User: The target is a DUF3077 domain-containing protein from Halomonas, possibly just one domain of it.

Target sequence: MKINTPPRLQPLTSASGMGESTLLLNEAASPRALFEQADSRLSAAQAMLFTVATGADARSLDGQDVENIAQAAQLLASDALDLMRAMHSAHLRATARSQDAGAVHCYCQSQGV

Starting minibinder sequence: MSFLIIIFKSLSPRGQLLFLAFLVFDIREKLYKLFFKINDVNDDDDDDIDEFYKKNSKFKKEVKKEYKKAKKK

A model of the two together, with the target as the first chain:
């Protein structure tokens, strides 16, 4: 990865609770990297739901089976939404820096930011 | 959102999973739109989004077929 930016850690919504964060995402990753991770999770959730719903045993599914699968899909979708927000946030920061860099280029040379 | 919960509860287990698949698909479409809005300077991404929409359209049709089958039962 060509990213040399310091990490910008944000807690995942699925792992936020009681004032402690156990799982973090790096919001400083490139928008493409964030996109790929979000798409991977959504693709997995999509495939899992379709496979179970159209499988040979689908007629024997019950409410507990749906609840179990839906919980897994919810975790994947929640993580993907967090990654999408991070991707949008990274874009906004990059856009703001580009506008400031255009106006502030000589300024930044003297300060090193 | 309350209306969607009522509809969801009236579906068979198979219908419920297919409904969730459709919701996940909707989120995935939003992801692709957001990414290509952000990264519109990359020509390779234009080809990727066209291929995504082709596959997405076919998959949505298959999900609808299975949903209608589940509903008729």

Advisor: All structures and binding outcomes here are computed rather than measured.

User: Gain, loss or no change from swapping Ala21Leu and Leu31Asn together in the binder?

Advisor: A predicted gain. Both sit in the binder's second helix. Ala21 touches only the target's Leu49, whereas the longer leucine also reaches Gln46 and Phe50, plausibly filling spare room with hydrophobic surface. Leu31 lies against the target's Phe35, Ala38, Asp39, Leu42, Met84 and Met87. Asparagine keeps only Phe35 and Met84, but its amide forms a hydrogen bond to that phenylalanine's backbone.

Nearby, the binder's Ile27 and Leu34 pick up the target's Met84, and the binder's own Phe35 reaches the target's Pro31, although binder Tyr32 loses its hydrogen bond to Asp39. Since the swaps come together, neither can take the credit alone. Both carry forward, making this design the reference.

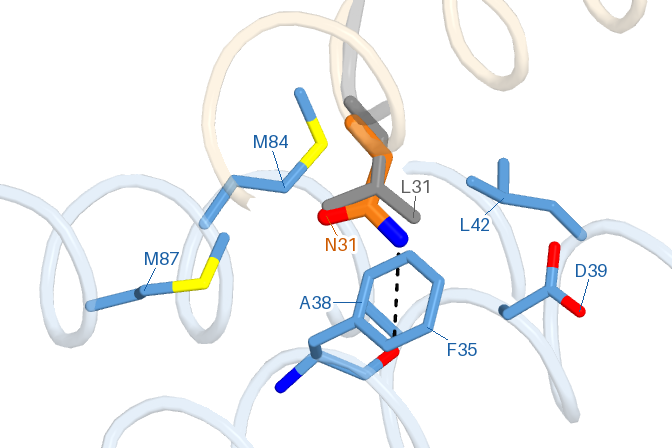
Leu31Asn among the target's Phe35, Ala38, Asp39, Leu42, Met84 and Met87, with the old side chain gray, the new one orange and target residues blue. These views use one predicted model apiece and draw its polar contacts as dashes; the text follows the consensus of the predictions, so the two can differ.

User: Should Leu20Phe be considered a downgrade from the reference?

Advisor: No, it is predicted to be essentially a lateral move. Leucine and phenylalanine at this second-helix position both rest on the target's Leu49 and Ala70, so the larger ring finds no new partner. Binder Arg14 loses a hydrogen bond to the backbone of the target's Ala53, without evident cost. Leu20 stays.

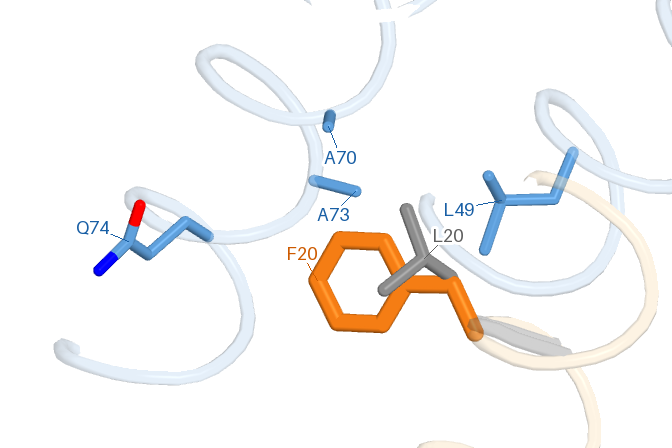
Leu20Phe beside the target's Leu49, Ala70, Ala73 and Gln74.

User: Is Leu17Gln a good idea or a bad idea for binding?

Advisor: A bad idea; predicted binding drops. Leu17, early in the second helix, nestles among the target's Leu49, Val52, Ala53, Val66 and Ile69. Glutamine retains only Val52. The neighbors loosen too, with binder Pro13 leaving the target's Leu61 and Asp62, and binder Arg14 no longer resting on Ala53. The likely reason is that these nonpolar side chains offer a polar amide no hydrogen-bonding partner to repay its burial. The reference keeps Leu17.

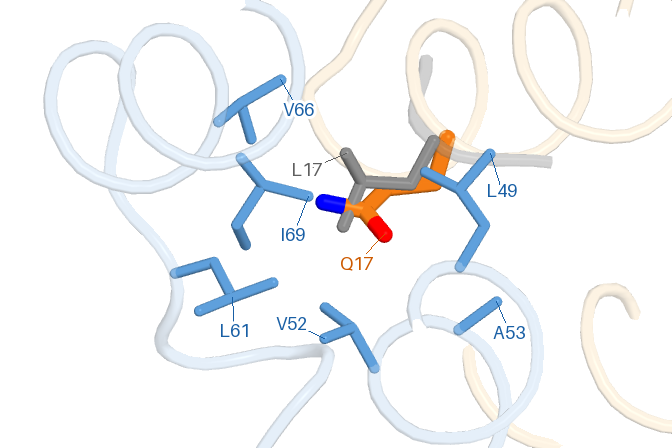
Leu17Gln amid the target's Leu49, Val52, Ala53, Leu61, Val66 and Ile69.

User: Do Arg28Pro and Leu34Phe together bring a gain, a loss or no change?

Advisor: A large predicted loss. In the reference, Arg28 forms a salt bridge with the target's Asp39, hydrogen-bonds to Gln46 and touches Leu42 and Ser43, while Leu34 lies against Met84, Met87 and His88. The new design cannot be placed reliably on the target, so its contacts are unknown.

Proline lacks the backbone hydrogen that a helix needs, and it may disrupt the second helix at its middle. Phenylalanine could also crowd its site farther along, and this design cannot separate the two effects. Neither swap is kept.

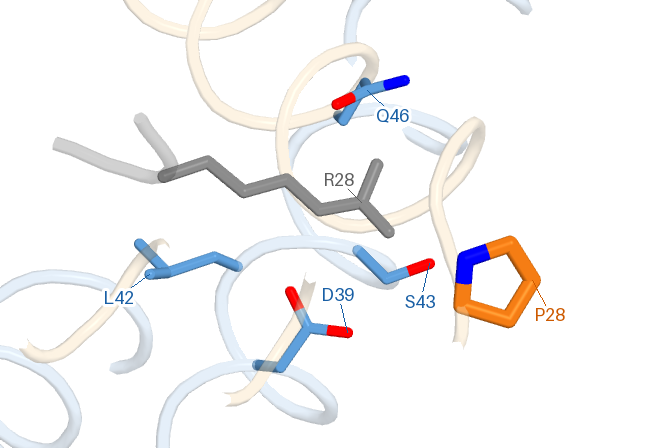
Arg28Pro, laid onto the earlier design's pose, near the target's Asp39, Leu42, Ser43 and Gln46.

User: Would Arg28Leu on its own count as a downgrade?

Advisor: No, the prediction is about level. Leucine keeps the contact with the target's Leu42 but gives up Ser43, the salt bridge to Asp39 and the hydrogen bond to Gln46. Elsewhere, binder Arg14 comes close to the target's Arg59, another positive charge. Arg28's polar bonds therefore look dispensable. Leucine suits a helix, which suggests that the previous loss stems from proline's backbone, from Phe34, or from both. Arg28 stays.

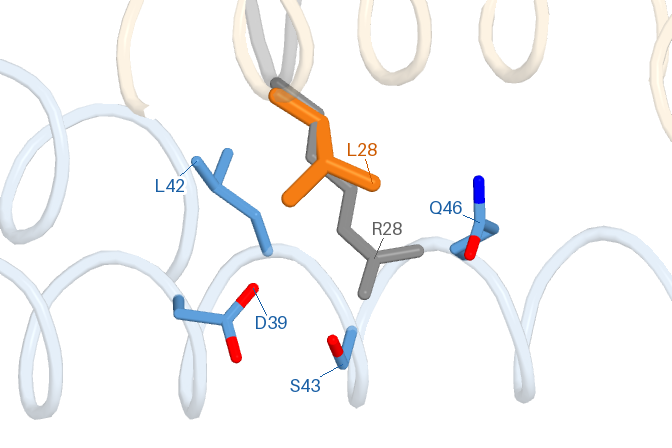
Arg28Leu beside the target's Asp39, Leu42, Ser43 and Gln46.

User: Good idea or bad idea to make Glu62Ala?

Advisor: Neither, really. Predicted binding holds steady. Glu62, in the binder's third helix, leans on the target's Phe50, and alanine is too short to keep a consistent contact. The glutamate makes no salt bridge with the target, so there is probably little to lose. The reference is unchanged.

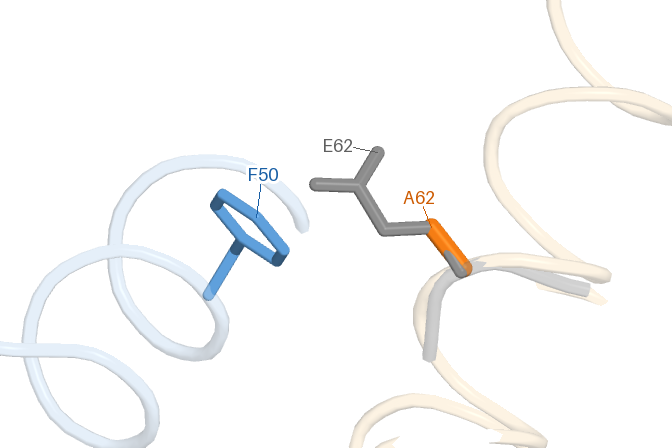
Glu62Ala near the target's Phe50.

User: Is Leu34Val a gain, a loss or no change?

Advisor: No change is predicted. Toward the end of the second helix, the shorter valine still touches the target's Met87 but lets go of Met84 and His88. A smaller hydrophobic side chain appears sufficient here, though that leaves open whether a larger one fits. Leu34 remains.

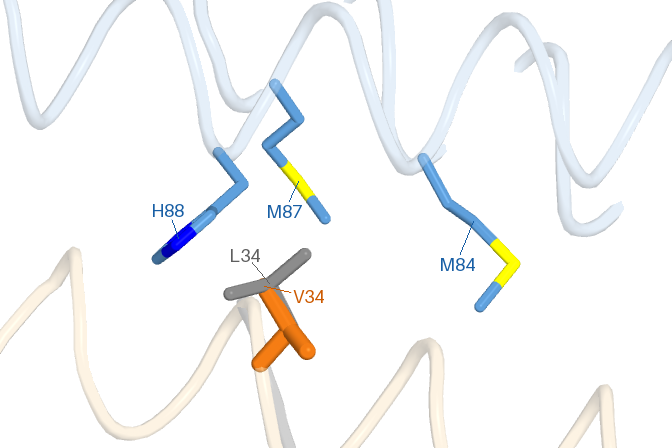
Leu34Val against the target's Met84, Met87 and His88.

User: Is the binder's Phe35Tyr a step down from the reference?

Advisor: No, it is a sideways step in the model. Both rings, late in the second helix, contact the target's Pro31, Arg32, Phe35 and Met87. Tyrosine preserves the aromatic surface, and its hydroxyl gains no hydrogen bond to the target. Binder Glu66 slips away from the target's Thr54 with no apparent penalty. The swap is not adopted.

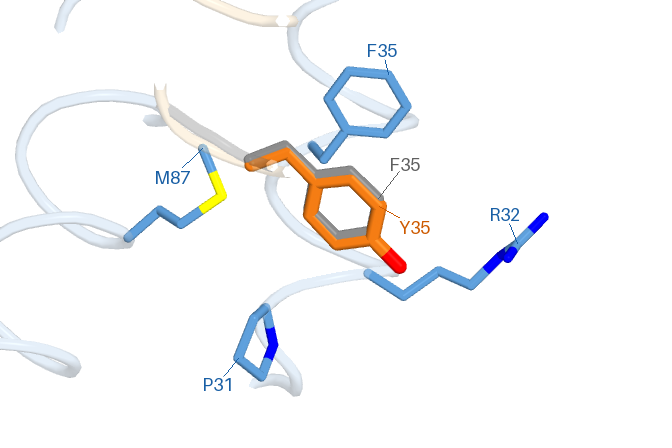
The binder's Phe35Tyr beside the target's Pro31, Arg32, Phe35 and Met87.

User: What about Tyr32His, a good or bad idea for binding?

Advisor: Neither; binding is expected to stay much the same. Tyr32, also in the second helix, touches the target's Phe35 and Asp39, while the smaller histidine ring keeps only Phe35. The tyrosine's hydrogen bond to Asp39 is already absent in the reference, which may explain why leaving that residue costs so little. Tyr32 stays.

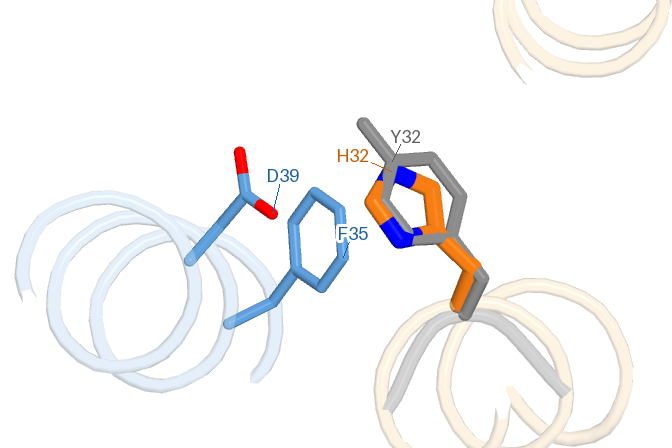
Tyr32His near the target's Phe35 and Asp39.

User: Gain, loss or no change from Val24Ile?

Advisor: No change in predicted binding. Val24 sits midway along the second helix, facing the target's Leu42, Ala45 and Gln46. Isoleucine has similar branched, nonpolar chemistry and meets the same residues, so its extra carbon seems to fit without adding anything useful. The reference keeps valine.

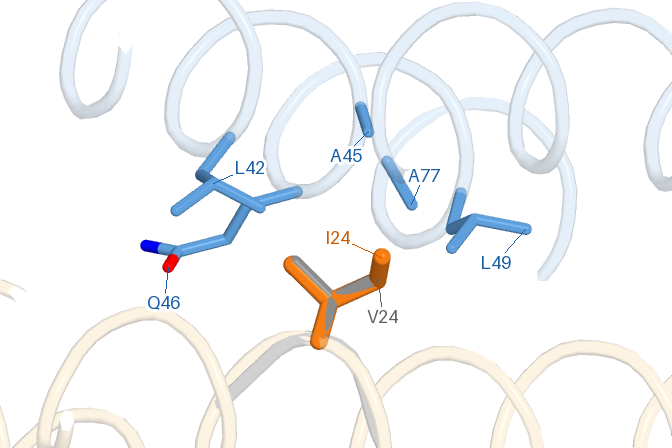
Val24Ile among the target's Leu42, Ala45, Gln46, Leu49 and Ala77.

User: Should Phe8Trp be considered a downgrade?

Advisor: No, the predictions put it roughly even with the reference. Phe8, in the binder's first helix, has no lasting contact with the target. The larger tryptophan reaches the target's Val66, but this contact, probably at the fringe of the interface, brings no clear benefit. Phe8 remains.

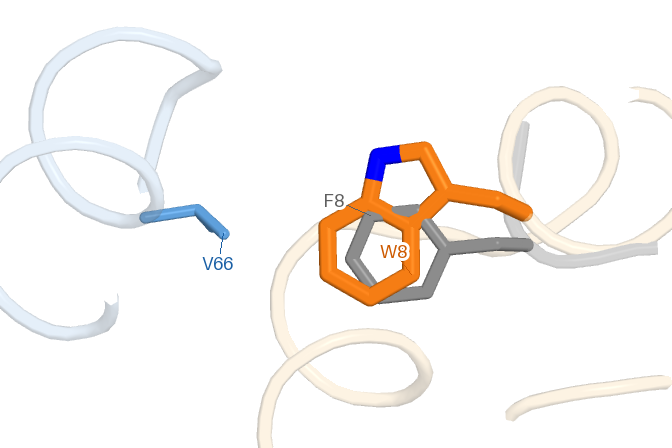
Phe8Trp near the target's Val66.

User: Is Asp48Glu good or bad for binding?

Advisor: Good; predicted affinity rises. Asp48, in the third helix, makes no regular contact with the target. Glutamate carries the same negative charge on a side chain one carbon longer and forms a salt bridge with the target's Arg32, so added reach is the likely explanation. The gain comes even though binder Arg14 loses its hydrogen bond to the backbone of the target's Ala53 and approaches the positive Arg59. Glu48 carries forward into the new reference.

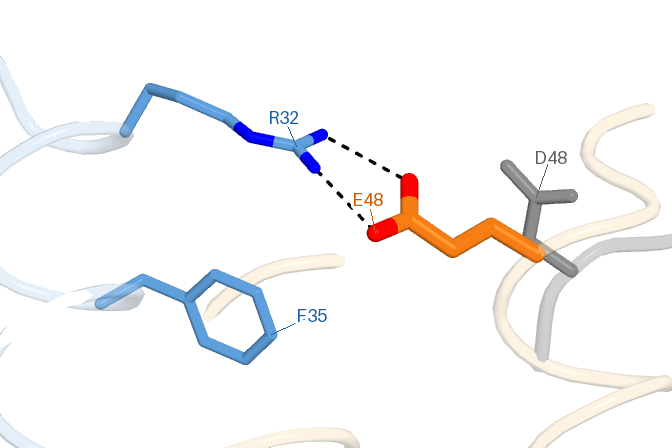
Asp48Glu beside the target's Arg32 and Phe35.

User: Does Leu23Gln give a gain, a loss or no change?

Advisor: No change is expected. Although position 23 lies in the second helix, neither leucine nor glutamine engages the target consistently from there. The same substitution hurts the prediction at position 17, which suggests that the cost of a polar side chain depends on what it faces. Leu23 stays.

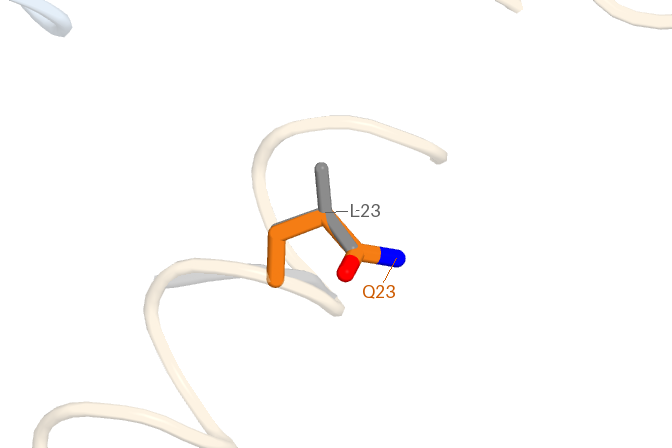
Leu23Gln, with no target residue close enough to be drawn.

User: Would Lys73Glu be a downgrade from the reference?

Advisor: No, a predicted upgrade. Lys73, in the loop that ends the binder, has no stable partner on the target. Glutamate settles against the target's Arg59 and forms a salt bridge with it, so reversing the charge plausibly turns an unsuitable neighbor into an attractive one. Binder Arg14 regains its hydrogen bond to the backbone of the target's Ala53 while no longer packing against that residue, and binder Phe25 leaves the target's Gln46. Glu73 is kept, and this design becomes the reference.

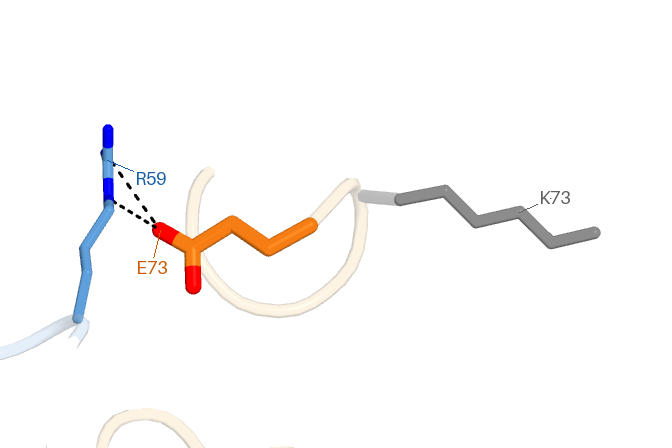
Lys73Glu beside the target's Arg59.

User: Good idea or bad idea to try Val24Gln?

Advisor: Neither, as modelled binding barely moves. Glutamine keeps valine's contacts with the target's Ala45 and Gln46 but loses Leu42. Binder Arg14 also ends up away from the target's Arg59. This site is partly polar, which may make an amide easier to accommodate than at position 17. Val24 stays.

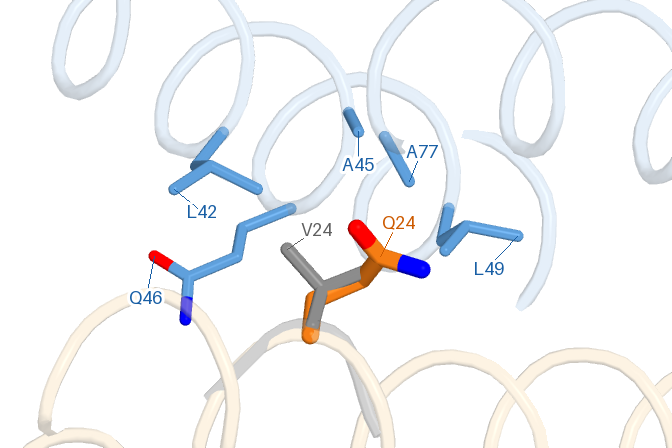
Val24Gln among the target's Leu42, Ala45, Gln46, Leu49 and Ala77.

User: And Val24Ala: gain, loss or no change?

Advisor: No predicted change. Alanine gives up the target's Leu42 and Ala45 and only grazes Gln46, while binder Arg14 again sits clear of Arg59. With larger, polar and smaller replacements all about level, position 24 appears to contribute little despite facing the target. The reference keeps Val24.

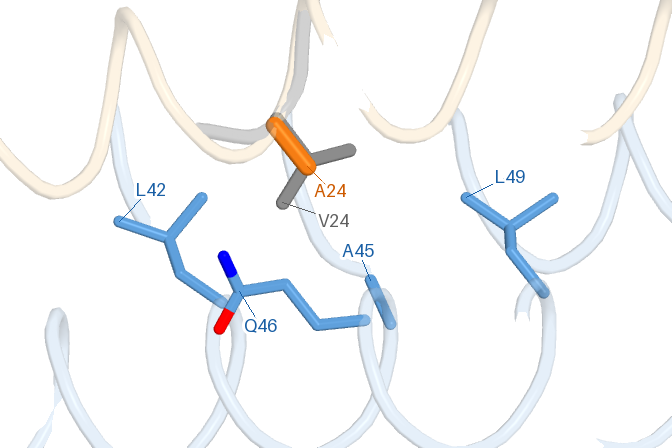
Val24Ala near the target's Leu42, Ala45, Gln46 and Leu49.

User: Which design is best overall, and what does this target want from a binder?

Advisor: The best combines Ala21Leu, Leu31Asn, Asp48Glu and Lys73Glu. It is predicted to bind far better than the starting design, with a confidently modelled interface.

Final sequence: MSFLIIIFKSLSPRGQLLFLLFLVFDIREKNYKLFFKINDVNDDDDDEIDEFYKKNSKFKKEVKKEYKKAKKE

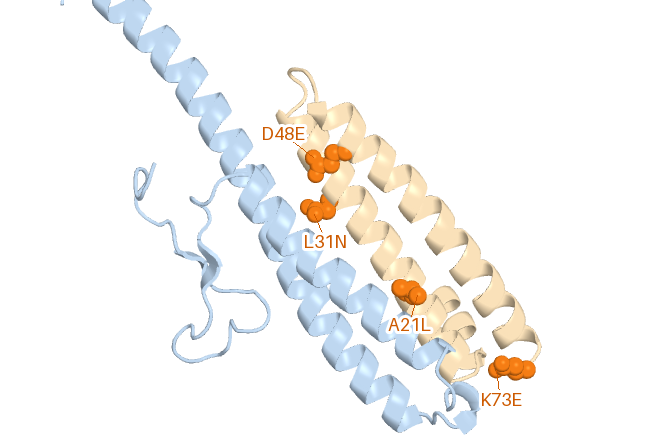
The whole final complex, with the target pale blue, the binder pale orange and side chains that differ from the start shown as orange spheres.

The predictions favor an unbroken second helix carrying most of the interface, with hydrophobic Leu17 set into the target's patch around Leu49, Val52 and Ile69. They favor Leu21 and Asn31 as a pair, the leucine against the target's Leu49 and Phe50 and the asparagine bonded to its Phe35 backbone. Beyond that helix, they favor glutamates at binder positions 48 and 73, within reach of the target's Arg32 and Arg59.

Binder positions 20 and 34 accept the alternative hydrophobic side chains tried singly, and 32 and 35 accept other rings. Positions 24, 28 and 62 can shed contacts at little predicted cost, and extra bulk at 8, 20 or 24 brings no gain. The changes to avoid are a polar residue such as glutamine at 17 and the combination of Pro28 with Phe34, in which the mid-helix proline is the likelier problem.